How does an antibody grip the edge of a small protein where charged side chains sit beside greasy ones, and stretches of backbone offer hydrogen bonds of their own? That is the problem posed by our target, a T9SS type A sorting domain-containing protein from Bacteroides, possibly just one domain of it.

The target sequence: MYLSPNPTKGYCCIEGTDSEKIRDVKIFNLSGKIEREFFSNKFDISNMEKGIYLVQVSTENTRCSLKLVKE

Our starting antibody Fv: VH: QVQLVESGPALVKPTQTLTLTCSFSGFSLSTDDMDVSWIRQPPGKALEWLALIEEDDDKSYSSSLKTRLTISKDTSKSQVVLTMTNMDPVDTATYYCARVLTRKRRPVIIIELWGRGTLVTVSS VL: QPVLTQPPSASGTPGQRVTISCSGSSSKFEKYVVSWYQQVPGTAPKLLIYGTNTRPSGVPDRFSGSKSATSASLAISGLQSEDEADYYCAAADDSSTLVLVFGGGTKLTVL

Predicted complex (target, then binder):
Amino acid sequence: MYLSPNPTKGYCCIEGTDSEKIRDVKIFNLSGKIEREFFSNKFDISNMEKGIYLVQVSTENTRCSLKLVKE
Amino acid sequence: QVQLVESGPALVKPTQTLTLTCSFSGFSLSTDDMDVSWIRQPPGKALEWLALIEEDDDKSYSSSLKTRLTISKDTSKSQVVLTMTNMDPVDTATYYCARVLTRKRRPVIIIELWGRGTLVTVSS
Amino acid sequence: QPVLTQPPSASGTPGQRVTISCSGSSSKFEKYVVSWYQQVPGTAPKLLIYGTNTRPSGVPDRFSGSKSATSASLAISGLQSEDEADYYCAAADDSSTLVLVFGGGTKLTVL
């Protein structure tokens, strides 16, 4: 499971799973504060500040944390 | 462009059963899950959620109205049907169907797209 | 059955920031996903905010959301006359079956 593109200018896709299995996608800043929540394998953070974010992907059976770089 | 169109009677007498149909128009070949809710709004009052039918045919209803409501799906016609029994003047409202995003274990219901609504008046 | 409580009215002047609160009666509120709907008089509602602060395409960035363990807020910065509308929060609950609960709505007046 990985994020593409990474770095991103806004649009991002979660690869290595299909969208029917995603429960939620939580975007956290480095202080641990939630910034956004999505419910699909595709999402757009164009309106977020540049920086590093933690993306928590939850599926029916798994939970993964992935680093995302926003340019 | 996907649109939801509510259809049914504008006037219903007390004690009668209301039947409303939600149809999709402007539907593209991109087949989405048909998770559909009904919501009503009495004139000048708040929104009230009524029912949900999910793509897998799971159904849920407002706890206060569940004995009067039935939601069903006709997938061959891309239609969702709501029936509400024993109508009363207090049930006068605009009725909306809506396409929703659901996640059972999160839980989530988010109304992505609203129909334009149909006014149902209950009067003798 | 959870209850979502909103103030019945709010007001502001053009250019100012206004907030509308949505508080939950349930201990589960911290886990709820709150969505916000705008209803311009005479029209169907539309989705404004979901997933704490996620905006659908076409919603201006002057609309934002936030959430704590017991409440959620919709904020409107740079208030404009077209923002005069009713605003509803909503959240799903699954204590028994999956249901959606609306707040009572807030009528925003632009002075």
């Amino acid at each position: 499971m990985y994020l593409s593109p990474n770095p991103t200018k806004g649009y991002c896709c979660i690869e290595g799973t299909d969208s029917e299995k995603i429960r939620d996608v939580k975007i956290f800043n480095l202080s641990g504060k939630i910034e956004r929540e999505f419910f699909s394998n595709k999402f757009d953070i164009s309106n977020m500040e540049k920086g590093i974010y933690l993306v928590q992907v939850s599926t029916e059976n798994t939970r993964c944390s992935l680093k995302l770089v926003k340019e | 462009q996907v649109q939801l169109v509510e259809s049914g009677p504008a006037l219903v007498k007390p004690t009668q059963t209301l039947t409303l149909t939600c149809s999709f128009s402007g539907f593209s070949l991109s087949t989405d899950d048909m998770d559909v809710s009904w919501i009503r709004q009495p004139p000048g009052k708040a929104l009230e959620w009524l029912a949900l039918i999910e793509e897998d045919d799971d159904k849920s209803y407002s706890s206060s109205l569940k004995t009067r409501l039935t939601i069903s799906k006709d997938t061959s016609k891309s239609q969702v049907v709501l029936t509400m029994t024993n109508m009363d003047p207090v049930d006068t409202a605009t009725y909306y169907c809506a396409r929703v995003l659901t996640r059972k274990r999160r839980p989530v219901i988010i109304i992505e797209l609203w129909g334009r609504g149909t006014l149902v008046t209950v009067s003798s | 059955q959870p209850v979502l409580t909103q103030p019945p009215s709010a007001s502001g002047t053009p250019g100012q920031r206004v907030t509308i609160s949505c508080s939950g009666s349930s201990s589960k509120f911290e886990k709820y996903v709150v969505s916000w709907y705008q209803q311009v008089p005479g029209t169907a509602p539309k989705l404004l905010i979901y997933g704490t602060n996620t905006r659908p395409s076409g919603v201006p960035d002057r609309f934002s959301g936030s959430k704590s363990a017991t409440s959620a807020s919709l904020a409107i910065s740079g208030l404009q006359s077209e923002d005069e509308a009713d605003y509803y929060c909503a959240a799903a609950d699954d204590s028994s079956t999956l249901v959606l609960v609306f707040g009572g709505g807030t009528k925003l007046t632009v002075l």

Every structure here, and every change in binding, is a computational prediction rather than an observation. Binder residues carry HC for heavy chain or LC for light chain, numbered sequentially along each; unmarked residues are the target's. We compare each design with the reference, the best so far, beginning with the starting Fv.

## Design 1

We begin with HC R103W and LC T52K. HC Arg103, in CDR-H3, lies against Phe39 and hydrogen-bonds to the backbone of Ile22 and Phe39. LC Thr52, in CDR-L2, grazes Ile34.

When you put these swaps into the binder, predicted affinity falls sharply. No reliable bound structure emerges. Tryptophan probably cannot reproduce arginine's backbone bonds, though the lysine may share the blame.

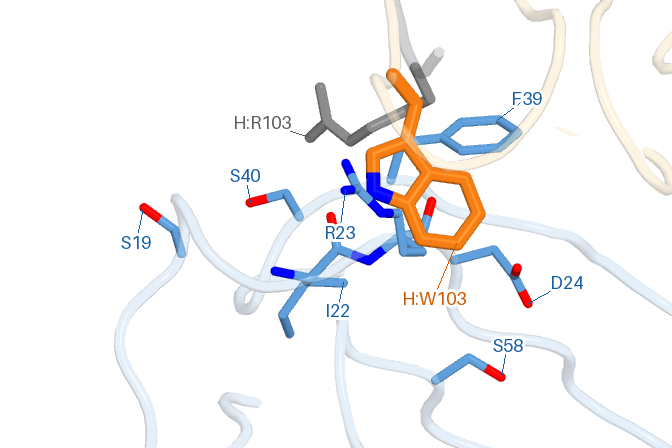
HC R103W overlaid on the reference pose near Ile22, Arg23 and Phe39, with the old side chain gray, the new one orange and target residues blue. These views use one predicted model apiece and draw its polar contacts as dashes; a bond that most other predictions lack is treated as absent in the text.

## Design 2

Next come HC L101V and LC Y50N, T52S and N53S. HC Leu101 and the framework residue LC Tyr50 both touch Phe39, LC Thr52 brushes Ile34, and LC Asn53 makes a backbone hydrogen bond with Arg36.

For this variant, predicted affinity drops far below the reference. The model cannot settle on a complex. Every side chain shrinks, plausibly leaving Phe39 poorly covered.

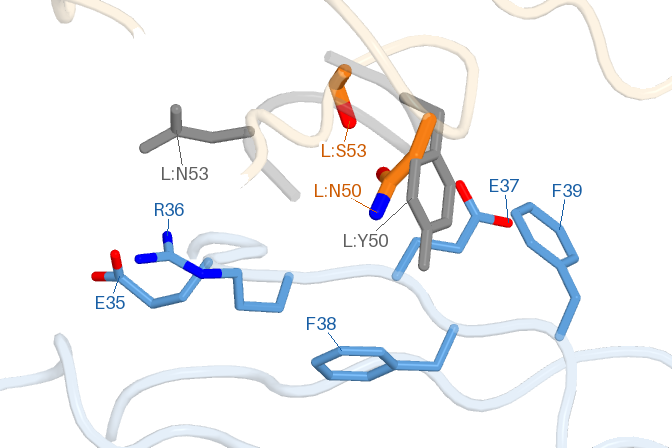
LC Y50N and N53S beside the target stretch from Glu35 to Phe39.

## Design 3

Now take HC V36I and R105D with LC E30G and T52I. HC Arg105 forms a salt bridge with Glu60 but sits near the similarly charged Arg23. LC Thr52 skims Ile34, while HC Val36 and LC Glu30 have no steady contact.

If the binder undergoes these swaps, its complex is predicted to form more readily, and this becomes the reference. HC Asp105 makes a backbone hydrogen bond with Arg23, and LC Ile52 rests on Ile34 and Glu35; the other two still make no lasting contact. LC Thr54 loses a bond to the Glu37 backbone, while LC Arg55 no longer sits close to Arg36. Less repulsion and better packing may together explain the gain.

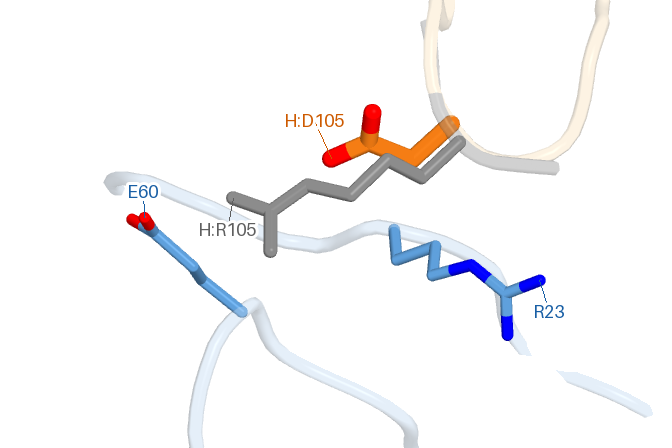
HC R105D with Arg23 and Glu60.

## Design 4

Here we pair HC L101Y with LC I52P. The leucine touches Phe39, and the isoleucine covers Ile34 and Glu35.

With these swaps in, expected affinity falls steeply, and no convincing pose appears. Tyrosine may crowd Phe39, or proline may distort CDR-L2.

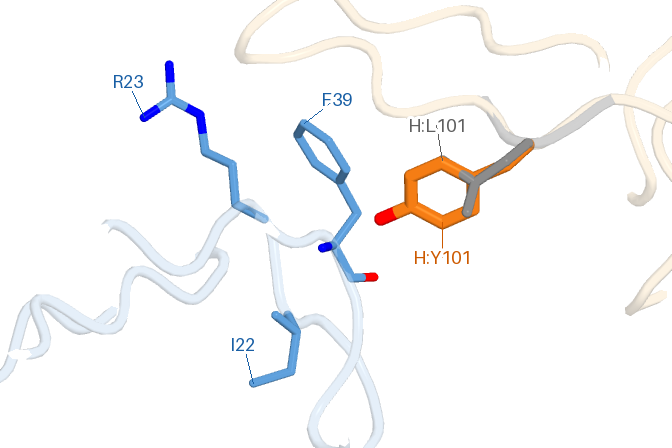
HC L101Y on the reference pose, near Ile22, Arg23 and Phe39.

## Design 5

Consider HC D105G with LC S95D. HC Asp105 has its backbone bond with Arg23; LC Ser95, in CDR-L3, has no steady partner.

For this variant, predicted affinity rises, so we carry both swaps forward in a new reference. HC Gly105 only brushes Arg23, but neighboring HC Lys104 picks up a backbone bond to it. Glycine perhaps lets the loop resettle. LC Asp95 makes no steady contact, so any contribution from it is unexplained.

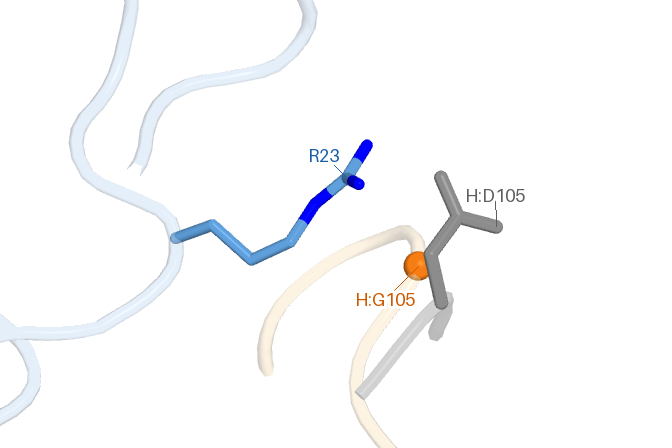
HC D105G next to Arg23.

## Design 6

We turn to LC N53G and T54Q. In this reference, LC Asn53 leans on Arg36 and makes backbone hydrogen bonds with Arg36 and Asn47. LC Thr54 touches Phe38.

Given these swaps, the complex is predicted to form far less readily. LC Gln54 spreads across Arg36, Glu37 and Phe38 and bonds to the Glu37 backbone. But LC Gly53 loses hold, and the backbone-to-backbone bond between LC Gly51 and Glu37 disappears. The added contacts apparently cannot replace those anchors.

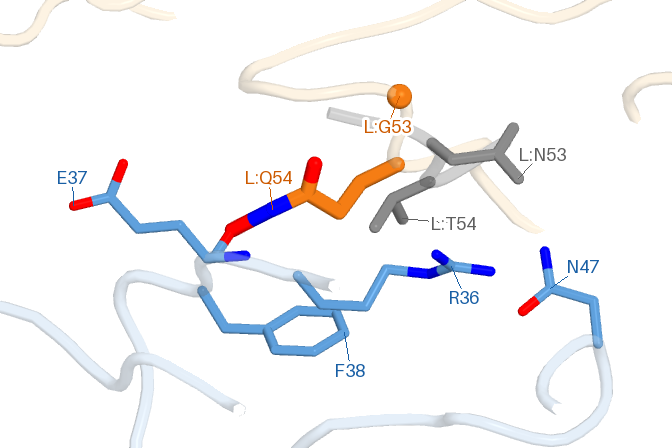
LC T54Q and N53G with Arg36, Glu37, Phe38 and Asn47.

## Design 7

At the same positions, try LC N53Q and T54I. Again we start from asparagine engaging Arg36 and Asn47, and threonine against Phe38.

When you make these swaps, computed affinity falls a long way, with no dependable pose. Glutamine keeps the amide but lengthens its reach, which may spoil the fit; we cannot separate that from the isoleucine's effect.

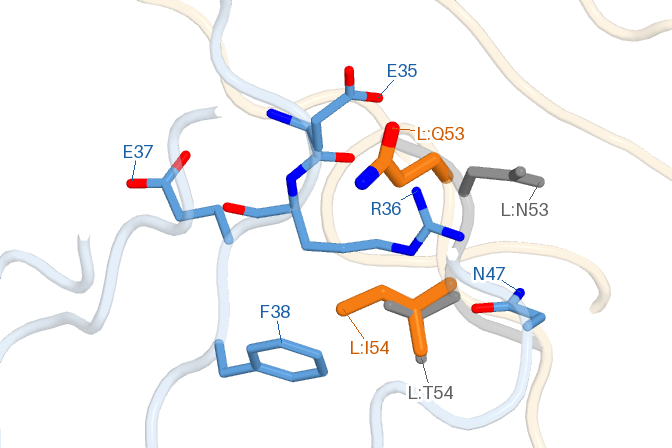
LC T54I and N53Q on the reference pose, along Glu35 to Phe38 and Asn47.

## Design 8

Next are LC G51R and I52V. The glycine pairs its backbone with that of Glu37, and the isoleucine now spans Ile34, Glu35 and Arg36.

This variant's predicted affinity is far below the reference's, and its placement is unresolved. Backbones this close probably leave little room for arginine, while valine offers less packing surface.

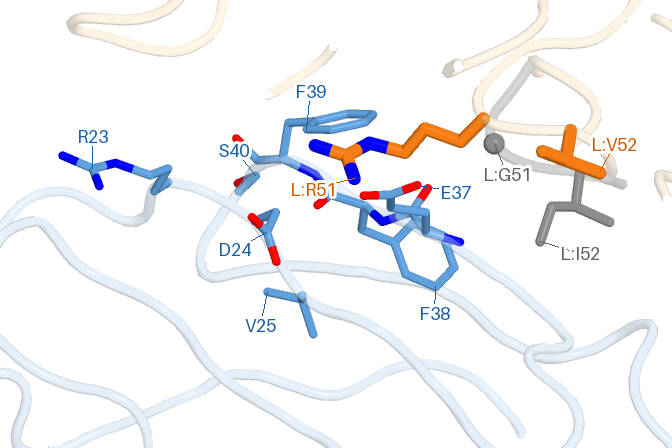
LC G51R and I52V on the reference pose, near Glu37, Phe38 and Phe39.

## Design 9

Now we combine HC K104Y and LC G51N. Both original residues make backbone hydrogen bonds, the lysine with Arg23 and the glycine with Glu37.

If the binder takes these swaps, the complex is expected to form much less readily. We get no trustworthy structure. A side chain at LC 51 may again obstruct the approach, though tyrosine could also disturb CDR-H3.

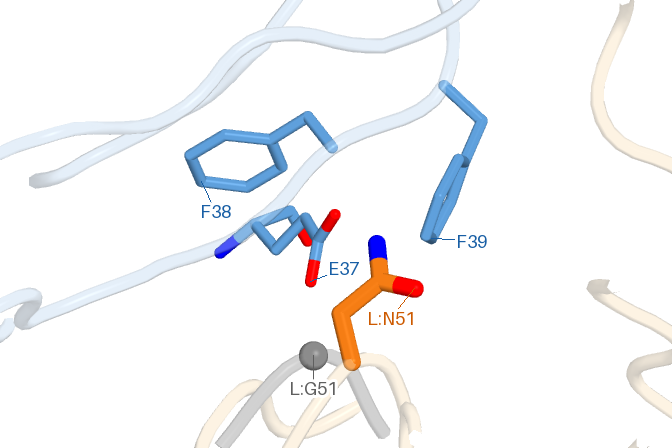
LC G51N on the reference pose, beside Glu37, Phe38 and Phe39.

## Design 10

Take HC R103Y with LC G51A. The arginine touches Phe39 and bonds to the Ile22 and Phe39 backbone; the glycine bonds to Glu37.

Put these in, and predicted affinity falls heavily. HC Tyr103 still touches Phe39 but loses the hydrogen bonds, and LC Ala51 merely grazes Arg36 and Glu37. HC Arg106 shifts away from Lys26 and onto Phe39, while HC Leu101 loses Phe39 and HC Lys104 its bond to Arg23. Ring packing seems a poor substitute for backbone bonding.

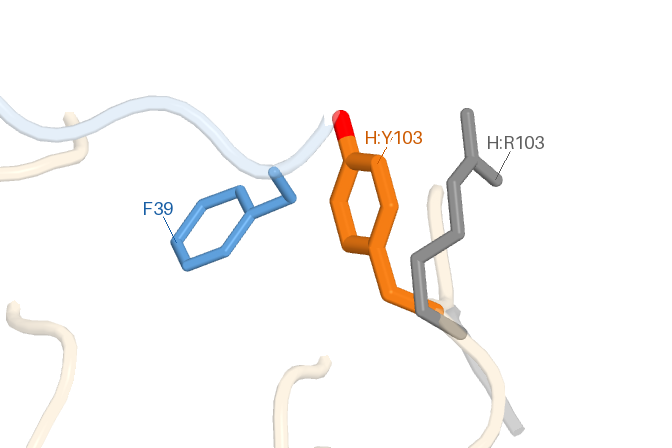
HC R103Y beside Phe39, with the earlier binder laid onto the new pose.

## Design 11

Here the swaps are HC L101W and LC V33M, the latter in CDR-L1. Both original side chains rest against Phe39.

For this variant, modelled affinity drops greatly, and no credible complex is found. Both replacements are hydrophobic but larger, so they may overfill the space around the ring.

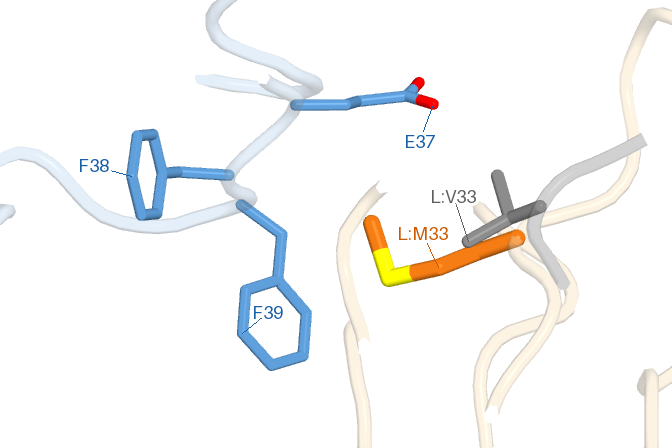
LC V33M with Glu37, Phe38 and Phe39.

## Design 12

Now come HC L101I, T102S and G105L, plus LC D93I. HC Leu101 touches Phe39 and HC Gly105 brushes Arg23; HC Thr102 and LC Asp93 lack steady contacts.

With these changes, the complex is predicted to form less readily. HC Ile101 lets go of Phe39, HC Leu105 still only skims Arg23, and the other two remain unengaged. The backbone bonds of HC Lys104 and LC Gly51 vanish, as does LC Ile52's contact with Glu35, although LC Thr54 regains its Glu37 bond. Altered branching or a stiffer loop may shift the whole fit.

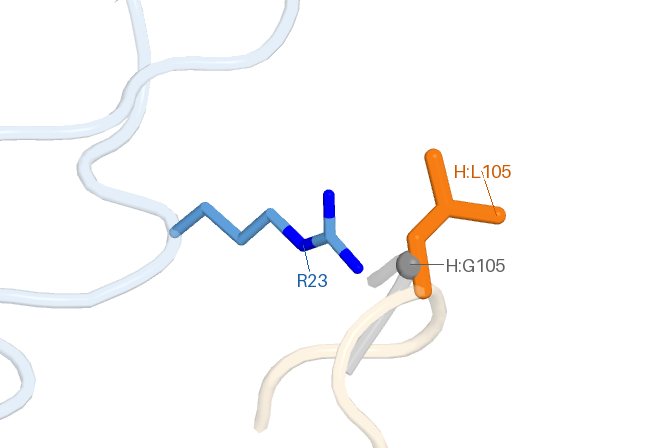
HC G105L next to Arg23.

## Design 13

Consider HC R106V with LC N53Q. HC Arg106 lies on Arg23 and forms salt bridges with Asp24 and Glu37, close to the positive Lys26. LC Asn53 engages Arg36 and Asn47.

When you introduce this pair, predicted affinity plunges, leaving no reliable pose. The missing salt bridges could matter, but glutamine at LC 53 also appeared in design 7, making it a suspect.

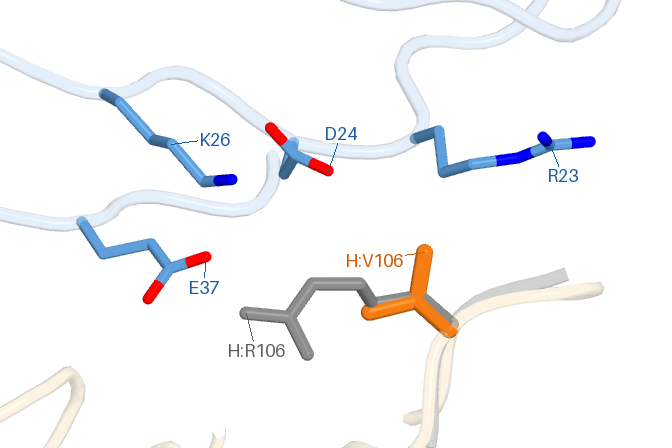
HC R106V on the reference pose, among Arg23, Asp24, Lys26 and Glu37.

## Design 14

Next, HC E55D and L101F join LC Y32A and I52T. HC Leu101 touches Phe39, and LC Ile52 covers Ile34 through Arg36. HC Glu55 and LC Tyr32 have no steady target partner.

This variant's expected affinity lies far below the reference's, with no settled binding mode. Phenylalanine may crowd Phe39, and threonine may give back the packing gained in design 3.

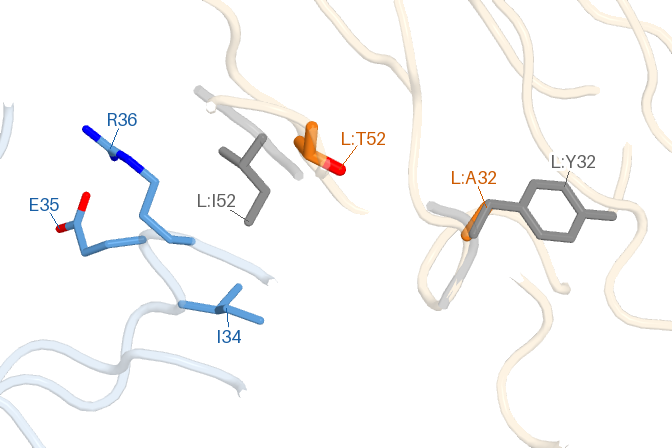
LC I52T and Y32A on the reference pose, with Ile34, Glu35 and Arg36.

## Design 15

We now pair HC R106L with HC E112Q. The arginine touches Arg23 and bridges to Asp24 and Glu37 near Lys26; the glutamate makes no steady contact.

If the binder undergoes these swaps, its complex is predicted to form more readily, and we have a new reference. HC Leu106 lies against Arg23 and Asp24, HC Arg103 gains contact with Arg23, and HC Gln112 remains unengaged. So those salt bridges are dispensable here. Leucine plausibly keeps the packing while removing repulsion, with more reach than design 13's valine, though neither swap is tested alone.

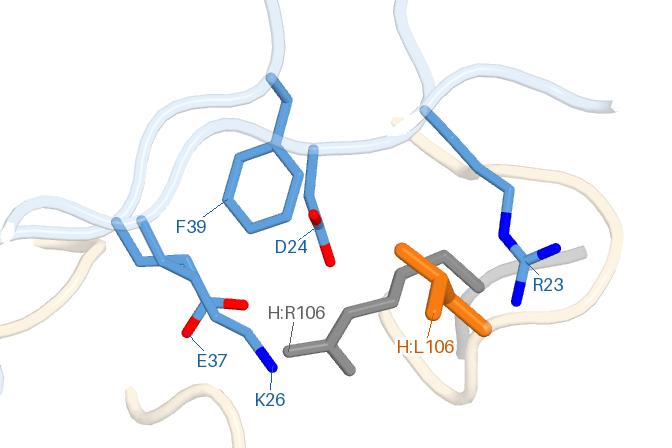
HC R106L among Arg23, Asp24, Lys26, Glu37 and Phe39.

## What the target asks for

Design 15 is our best overall, predicted to bind far better than the start, with moderate confidence in its interface. It carries HC V36I, R105G, R106L and E112Q, and LC E30G, T52I and S95D.

Its sequence: VH: QVQLVESGPALVKPTQTLTLTCSFSGFSLSTDDMDISWIRQPPGKALEWLALIEEDDDKSYSSSLKTRLTISKDTSKSQVVLTMTNMDPVDTATYYCARVLTRKGLPVIIIQLWGRGTLVTVSS VL: QPVLTQPPSASGTPGQRVTISCSGSSSKFGKYVVSWYQQVPGTAPKLLIYGINTRPSGVPDRFSGSKSATSASLAISGLQSEDEADYYCAAADDDSTLVLVFGGGTKLTVL

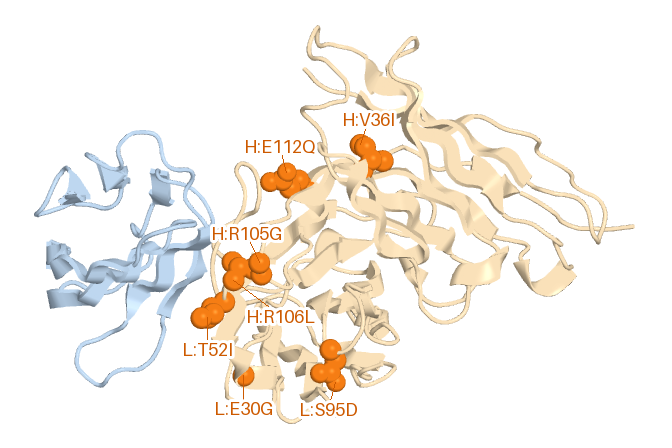
The final complex, with the target pale blue, the binder pale orange and side chains that differ from the start as orange spheres.

Swaps always came in groups, so the lessons for single positions are inferences. The predictions favor a snug hydrophobic surround for Phe39, built from HC Leu101, Val108 and Ile110 and LC Val33 and Tyr50, with HC Arg103 adding backbone bonds. Along the strand from Glu35 to Phe38, they favor glycine at LC 51 for close backbone pairing, isoleucine at 52 for packing, asparagine at 53 for Arg36 and Asn47, and threonine at 54 against Phe38. Near Arg23, they prefer flexible glycine at HC 105 and neutral leucine at HC 106 to the original arginines.

They argue against resizing or reshaping the side chains around Phe39, putting an aromatic at HC 103, adding any side chain at LC 51, or replacing LC Asn53. Above all, they discourage giving up the backbone bonds to Ile22, Glu37 and Phe39 in exchange for extra contact.